# Changing a minibinder against an Actinoplanes serine/threonine protein kinase

The target is a serine/threonine protein kinase from Actinoplanes, possibly just one domain of it.

Target sequence: MTTDRQRGVVLYSMAAVLLAGGAAWWLVTAPDDTKPTSQAQQWRQAAERLLPDVGTQEDGATLTLNPGAEQAISTEVSFGQYSVAMVCVGGAGSTVRVSLDNPETPDFSGIGGDSGLGMSCEQERSPETFPVQLSDALRMTVSAGQDSEVVFRYSLVRIG

Starting binder sequence: DEYYKLLKFFIKSFKEMIANNGRLSESTLKKLYKYAKENEDEAVQLIIAEFILFHYLFKARYD

In silico complex, binder last:
Amino acid sequence: MTTDRQRGVVLYSMAAVLLAGGAAWWLVTAPDDTKPTSQAQQWRQAAERLLPDVGTQEDGATLTLNPGAEQAISTEVSFGQYSVAMVCVGGAGSTVRVSLDNPETPDFSGIGGDSGLGMSCEQERSPETFPVQLSDALRMTVSAGQDSEVVFRYSLVRIG
Amino acid sequence: DEYYKLLKFFIKSFKEMIANNGRLSESTLKKLYKYAKENEDEAVQLIIAEFILFHYLFKARYD
């Protein structure tokens, strides 16, 4: 009974925190069609413009990373060949590094190595695209450089 | 333990939501729907409904 009650308390506490936090966040970011609320929002809009959602994508997301932050991405997929498109947008000197954690994925430009694929986010650049063979999931780690906040966006599309 | 697996998933989803201005990836949404089908616990259902609610609220605001 104590374990069940304790689990219920944890779950309802999470629900309360999510509701209160989300509502506060939504109210603080209340709509203002005349201006964006943050620089990260402007970068998110830029990233989504450079790499639009497509109807055939298996996954896609836009992430905001603090300086020096790492974000792991894990998306379940069926066996096949995929195209990963990536873009990042950020301030002066901003960079990201992307590495694949899938052991069966062919290495390209060091993405499967210790350092991964480096990208400069300082300017709005065309998305980087690479093919991968995936068996059960796309697993990758995105690391932001130390200099600036960045927005990273990716799109995963099946091609074979 | 299924409880701890579910709790870890909720924490990961919460981090993703914070990182993405309230939005979640399509794969995360699919897993939320899957867990909602598999779990009849009222608290679990409530948490999932809140994630989905905020996802679409922020999506509608910025799309």

Nothing here is measured in a lab: every structure and every outcome is a computed prediction.

Round 1. If N20Y+E26L+K30R+L46Q were made in the binder, binding would probably be compromised. The changes put an aromatic ring in a loop, remove a charge and swap a base in helix 2, and make a hydrophobic site in helix 3 polar. Neither version is placed reliably on the target, so contacts cannot explain the loss. The starting design remains the parent sequence.

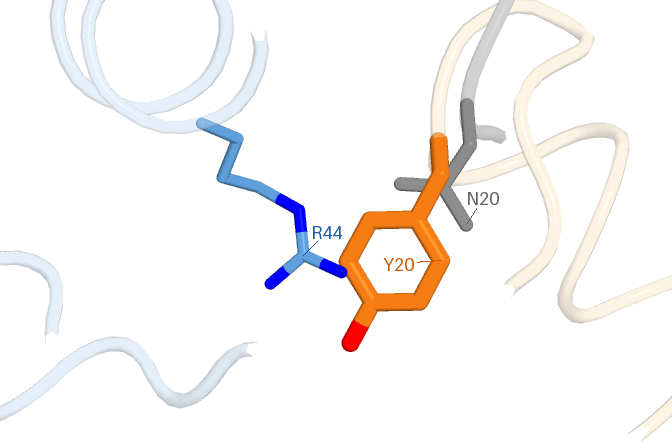
Binder change N20Y near target R44, with the old binder laid onto the new pose; in close-ups the old side chain is gray, the new one orange and target residues blue. Only one of the repeated predictions is pictured each time, with dashes for its possible hydrogen bonds; a bond that most other predictions lack is treated as absent in the text.

Round 2. With K12H+D41I+A43M+R61Y, predicted binding goes down. Charged residues give way in helix 1, a loop and helix 3, while a small alanine in helix 3 grows into methionine. The placement stays too uncertain to trace a cause, and the changes are dropped.

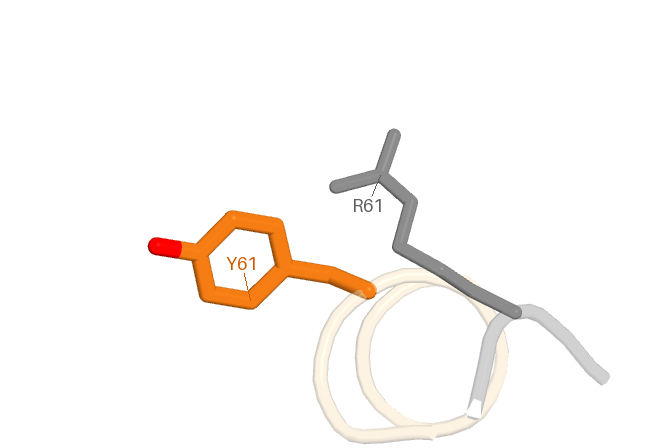
Binder change R61Y, with the old binder laid onto the new pose and no target residue near enough to draw.

Round 3. Per the model, L7F+K12T probably lowers affinity for the target. Both sit in helix 1, where phenylalanine adds bulk and threonine, branched near the backbone, suits a helix less well than lysine. Either could matter, but there are no dependable contacts to consult. The parent sequence stands.

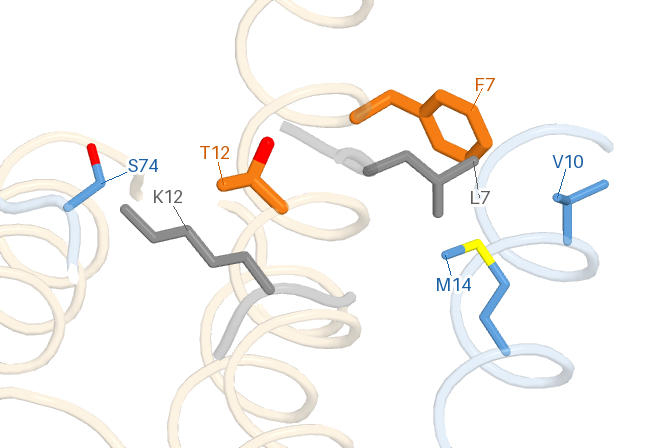
Binder changes L7F+K12T with target V10, M14 and S74.

Round 4. If S27K+D63N were made, binding would probably be about the same. Adding a positive charge to helix 2 and removing an acidic side chain from the binder's tail leaves the docking unresolved. Neither change is kept.

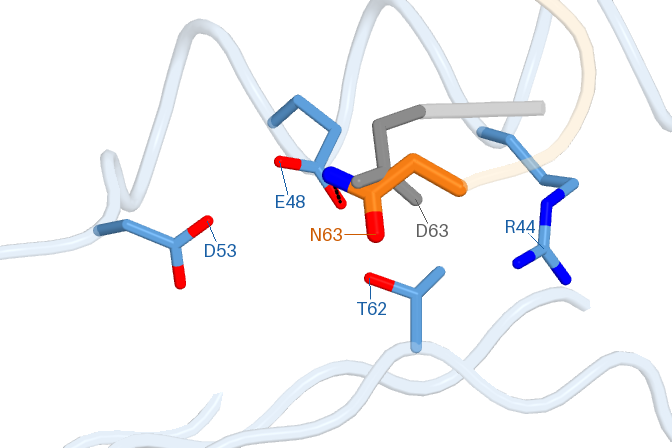
Binder change D63N with target R44, E48, D53 and T62, the old binder laid onto the new pose.

Round 5. What happens with Y3F+F14R+E50L+L57I is that predicted binding falls. Helix 1 loses a hydroxyl and trades a ring for a charge, while helix 3 loses an acid and gains a differently branched side chain. No trustworthy complex emerges to separate these effects, so the parent sequence stays.

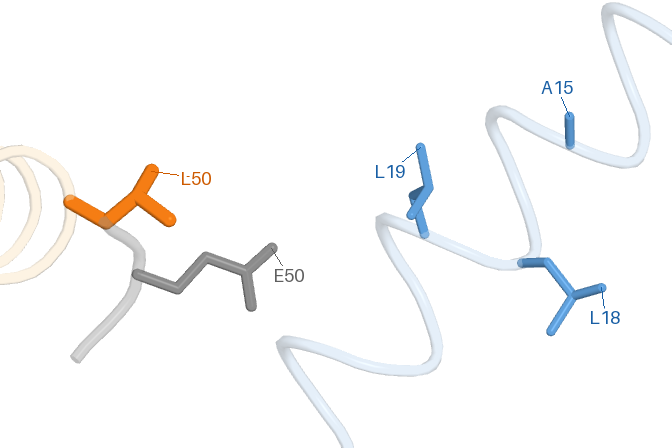
Binder change E50L with target A15, L18 and L19.

Round 6. Per the model, F10Y+I47L+F54L+R61E probably weakens affinity. The first three alter hydrophobic side chains in helices 1 and 3, and the last reverses a charge near the end of helix 3. How the binder sits is still unclear, as is the cause. The set is discarded.

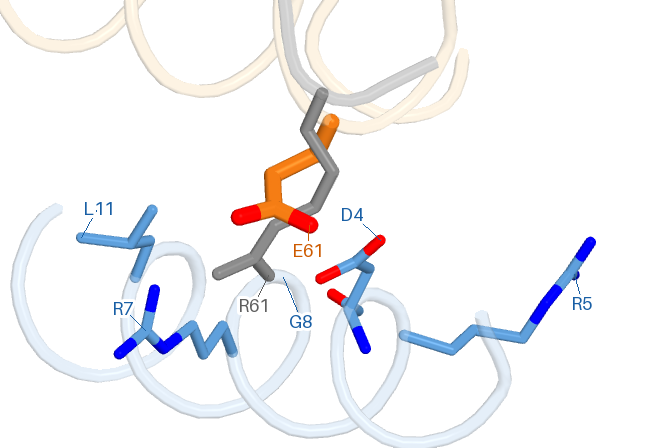
Binder change R61E with target D4, R5, R7, G8 and L11, the old binder laid onto the new pose.

Round 7. If R23E+E42P were made, binding would probably be little affected. This variant does have readable contacts, which its parent lacks. The binder's loop residue E23 forms a salt bridge with target R44, and P42 in helix 3 grazes target Y12. A plausible charge pair thus brings no clear predicted gain here, and the changes are not carried forward.

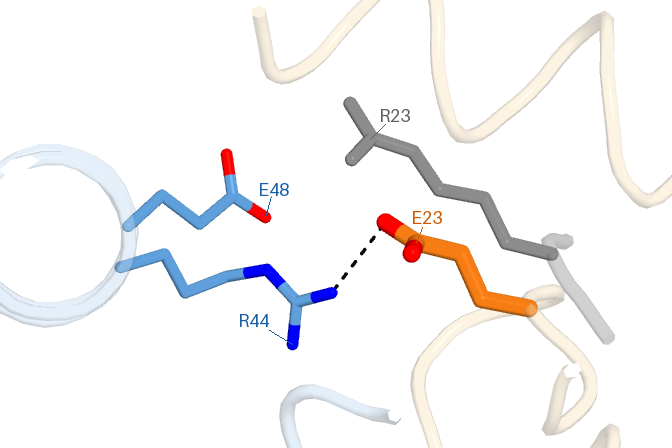
Binder change R23E with target R44 and E48.

Round 8. With N21A+E42Y, predicted binding stays roughly put. A loop loses a polar amide and helix 3 exchanges an acid for a ring, but neither residue can be assigned a partner on the target. The parent sequence is retained.

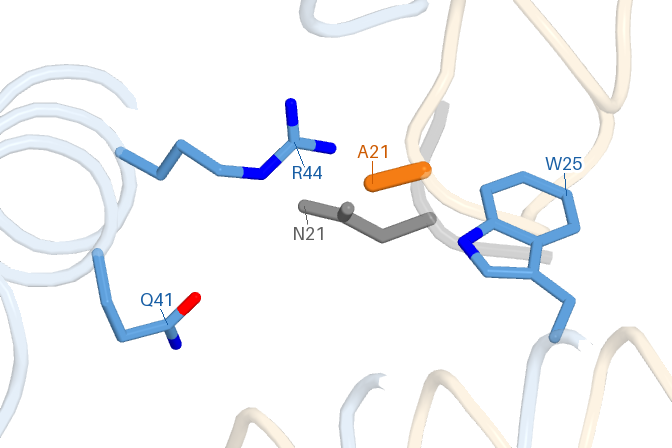
Binder change N21A with target W25, Q41 and R44.

Round 9. Per the model, M17V+N21L+S27K+F51H probably reduces affinity. Valine in helix 1 and histidine in helix 3 could disturb hydrophobic packing, while the loop becomes greasier and helix 2 more positive. Without a settled docking position, any explanation is a guess. None is kept.

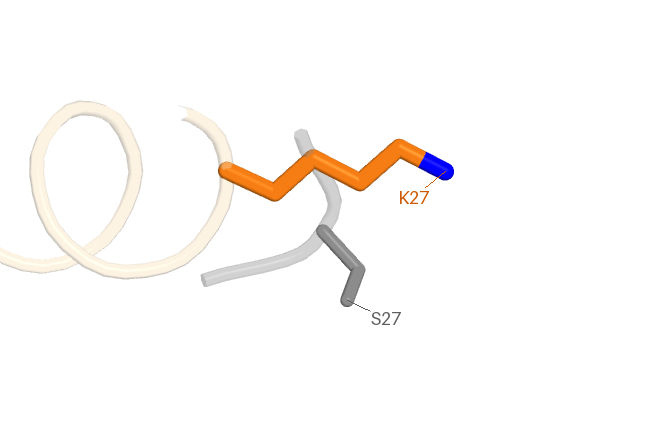
Binder change S27K, with the old binder laid onto the new pose and no target residue within drawing range.

Round 10. If F10A+A19L+K30R+L46V were made, binding would probably suffer. Helix 1 loses a ring and gains a leucine, helix 2 keeps its charge, and a hydrophobic side chain in helix 3 shortens. The uncertain geometry offers no explanation, and the starting design is still the parent sequence.

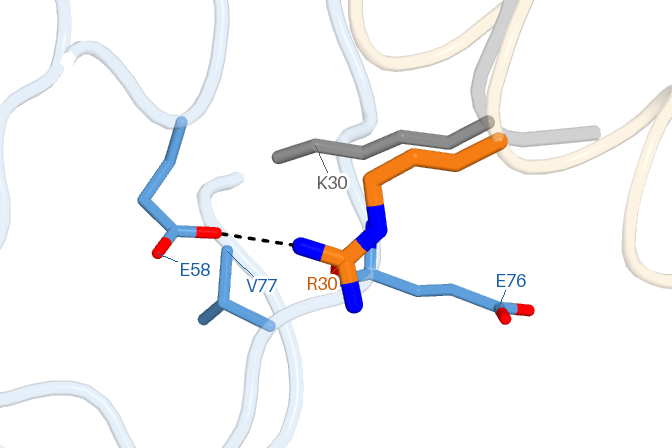
Binder change K30R with target E58, E76 and V77, the old binder laid onto the new pose.

Round 11. What happens with Y3F+N21D+E26S+Y62N is that predicted binding goes up. The binder now takes a definite position. F3 in helix 1 rests against R7, V10 and L11 of a target helix, a largely hydrophobic patch that suits a plain ring. The loop residue D21 forms a salt bridge with target R44. S26 in helix 2 hydrogen bonds to the backbone of target G60, including a bond between the two backbones, while N62 in helix 3 finds no lasting partner.

A small polar serine plausibly fits beside the target's acidic E58 and D59 better than glutamate or the leucine of round 1. No single change can take the credit, however, and Y3F was also part of the loss in round 5. All four enter the new parent sequence.

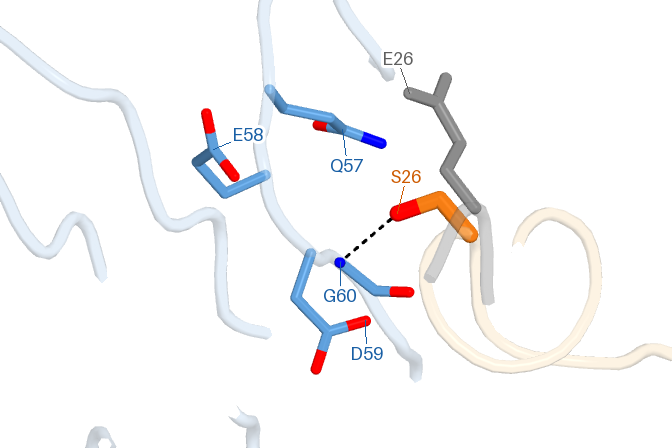
Binder change E26S with target Q57, E58, D59 and G60.

Round 12. Per the model, L7F+F58Y probably lowers affinity. In the parent sequence, L7 in helix 1 lies against target V10 and M14, and F58 in helix 3 against target W25 and W26. The variant loses its defined placement. Extra bulk at 7, also tried in round 3, or a hydroxyl at 58 may fit these hydrophobic patches poorly. Both changes are dropped.

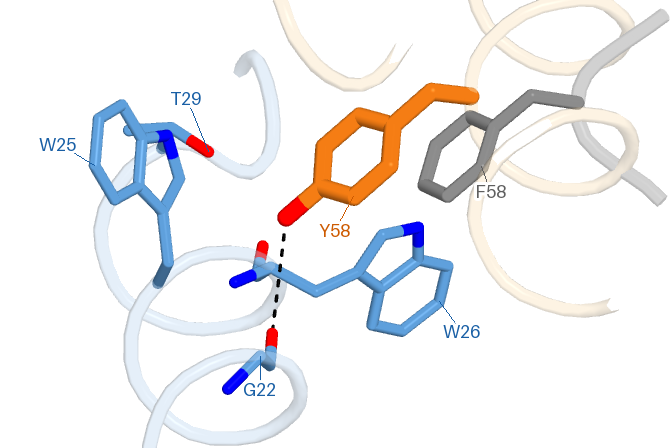
Binder change F58Y with target G22, W25, W26 and T29.

Round 13. If F3L+I11M+I18G+L46M were made, binding would probably be severely compromised. Beforehand, F3 covers target R7, V10 and L11, and L46 in helix 3 meets target Y12 and A15. In helix 1, I11 and I18 only brush target M14 and W25, respectively. Afterwards no contact is dependable. Losing the ring may cost packing, and glycine may loosen helix 1, so even a lightly touching position could matter. The parent sequence stands.

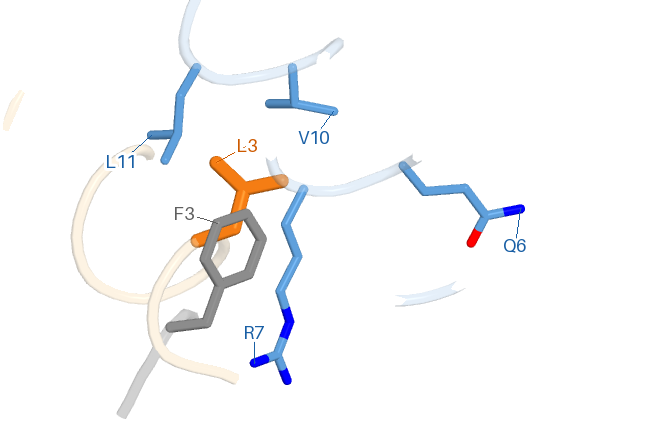
Binder change F3L with target Q6, R7, V10 and L11, the variant laid onto the earlier design's pose.

Round 14. With R23E+D63N, predicted binding rises sharply. The binder's terminal D63 has no stable partner, whereas N63 hydrogen bonds to target E48 and, through its backbone, to target Q45. A neutral amide can donate a hydrogen bond to an acid that aspartate would repel. The loop change looks unfavorable by itself, since R23 gives up a salt bridge with target E48 and E23 leaves a like charge nearby.

The surroundings also shift. Binder K59 now pairs with target E48, binder N20 meets target L63, and binder N62 lies against target R44, which loses its salt bridge to binder D21. The gain may come from this wider rearrangement. Each change appeared in a neutral pair in round 4 or 7, so context seems to matter. Both join the parent sequence.

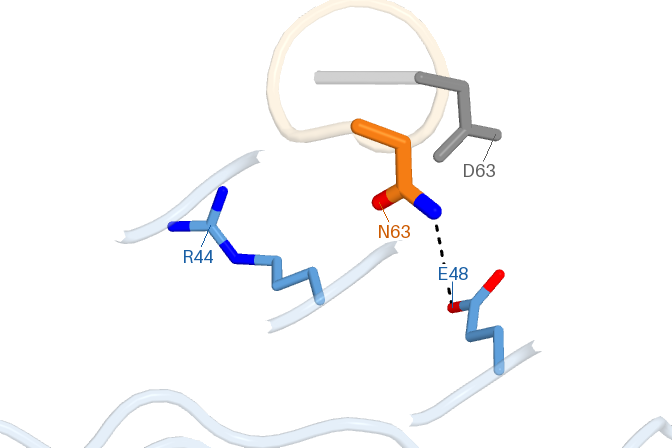
Binder change D63N with target R44 and E48, the old binder laid onto the new pose.

Round 15. Per the model, E50K+F54Q+F58M+N63M probably lowers affinity greatly. In the parent sequence, helix 3 follows a target helix. E50 lies along target A15, L18 and L19 and hydrogen bonds to the L19 backbone, F54 covers target L19, G22 and A23, and F58 meets target W25 and W26. The variant removes both rings, reverses a charge and replaces the N63 amide that bonds to target E48. Its docking becomes uncertain, plausibly because several supports go at once, and it is discarded.

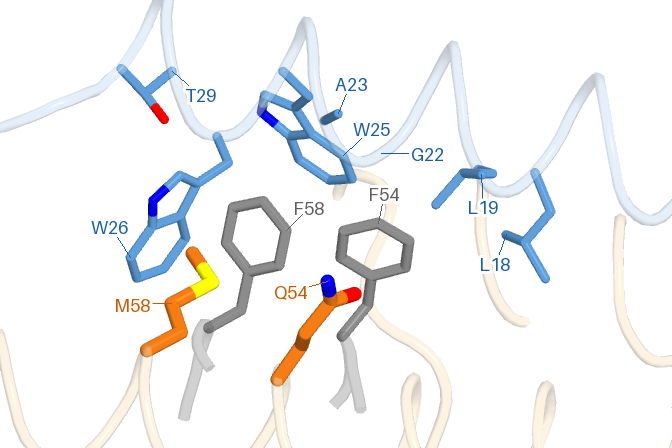
Binder changes F58M+F54Q with target L18, L19, G22, A23, W25, W26 and T29, the variant laid onto the earlier design's pose.

Round 16. If G22W+F58L were made, binding would probably be much weaker. The binder's loop residue G22 only skims target W25, while F58 presses against both W25 and W26. The variant has no reliable placement. Tryptophan may crowd the loop or restrict a turn that needs glycine, and leucine offers the target's rings less surface. Neither is kept.

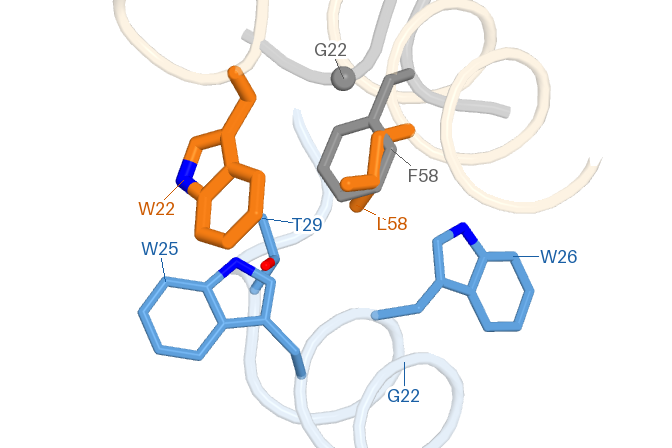
Binder changes F58L+G22W with target G22, W25, W26 and T29.

Round 17. What happens with G22V+K30R+A43V+R61V is that predicted binding drops steeply. In the parent sequence, G22 lies at the edge of target W25, K30 hydrogen bonds to the backbone of target Q57, and A43 nestles against target L11 and Y12. R61 caps the end of that target helix, hydrogen bonding to the W26 and T29 backbones and the T29 side chain while lying against W26, A30 and P31. Its own backbone bonds to target Q41.

None of these contacts can be trusted in the variant. Valine cannot replace arginine's side-chain hydrogen bonds and may be too bulky at 22 or 43, though the effects are not separated. The parent sequence stays.

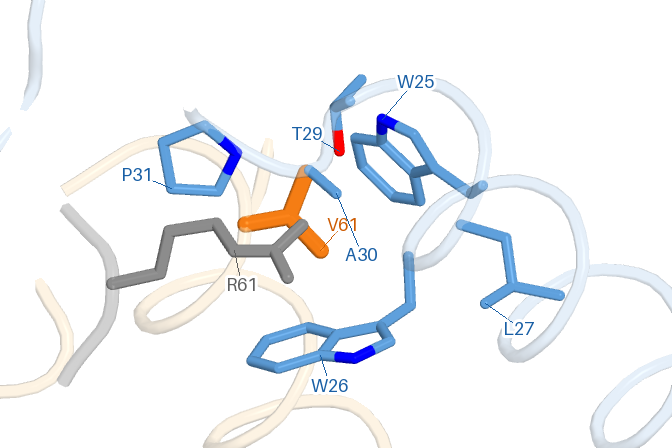
Binder change R61V with target W25, W26, L27, T29, A30 and P31, the variant laid onto the earlier design's pose.

The best design overall comes from round 14 and carries Y3F+N21D+R23E+E26S+Y62N+D63N. It is predicted to bind far better than the start, with a confidently modelled interface.

Final binder sequence: DEFYKLLKFFIKSFKEMIANDGELSSSTLKKLYKYAKENEDEAVQLIIAEFILFHYLFKARNN

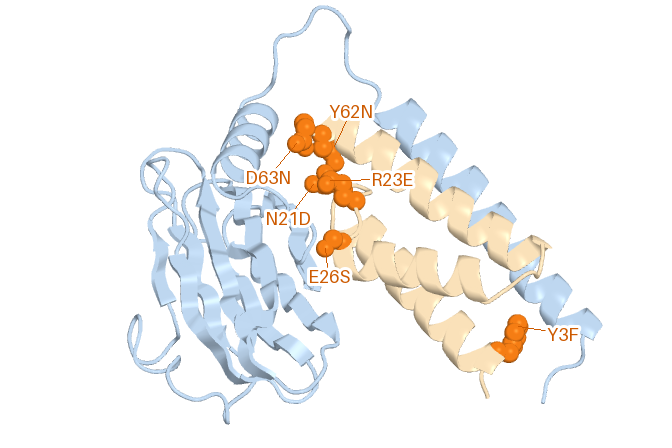
The whole final complex, with the target pale blue, the binder pale orange and side chains that differ from the start as orange spheres.

The predictions favor a binder that covers the target's largely hydrophobic helix from R7 to W26. Binder F3, L7, F10 and F14 provide nonpolar packing from helix 1. Helix 3 adds a small A43, aliphatic V44, L46, I47 and L57, the long side chain of E50, and rings at F51, F54 and F58. At the far end, binder R61 supplies the reach and hydrogen bond donors to cap the target helix.

Around this core, the predictions favor matched polar groups. Binder S25, S26 and S27 offer small side chains and backbone bonds to the target strand at D59 and G60, and K30 reaches target Q57. Binder D1, K31 and K59 pair with target R7, E76 and E48, respectively, and a neutral amide at binder position 63 also suits target E48.

The predictions argue against replacing binder F58 or R61, enlarging binder L7, G22 or A43, and making binder F14, F51 or F54 polar. Because every round combines changes, these are cautions drawn from groups, and no position's preference is established on its own.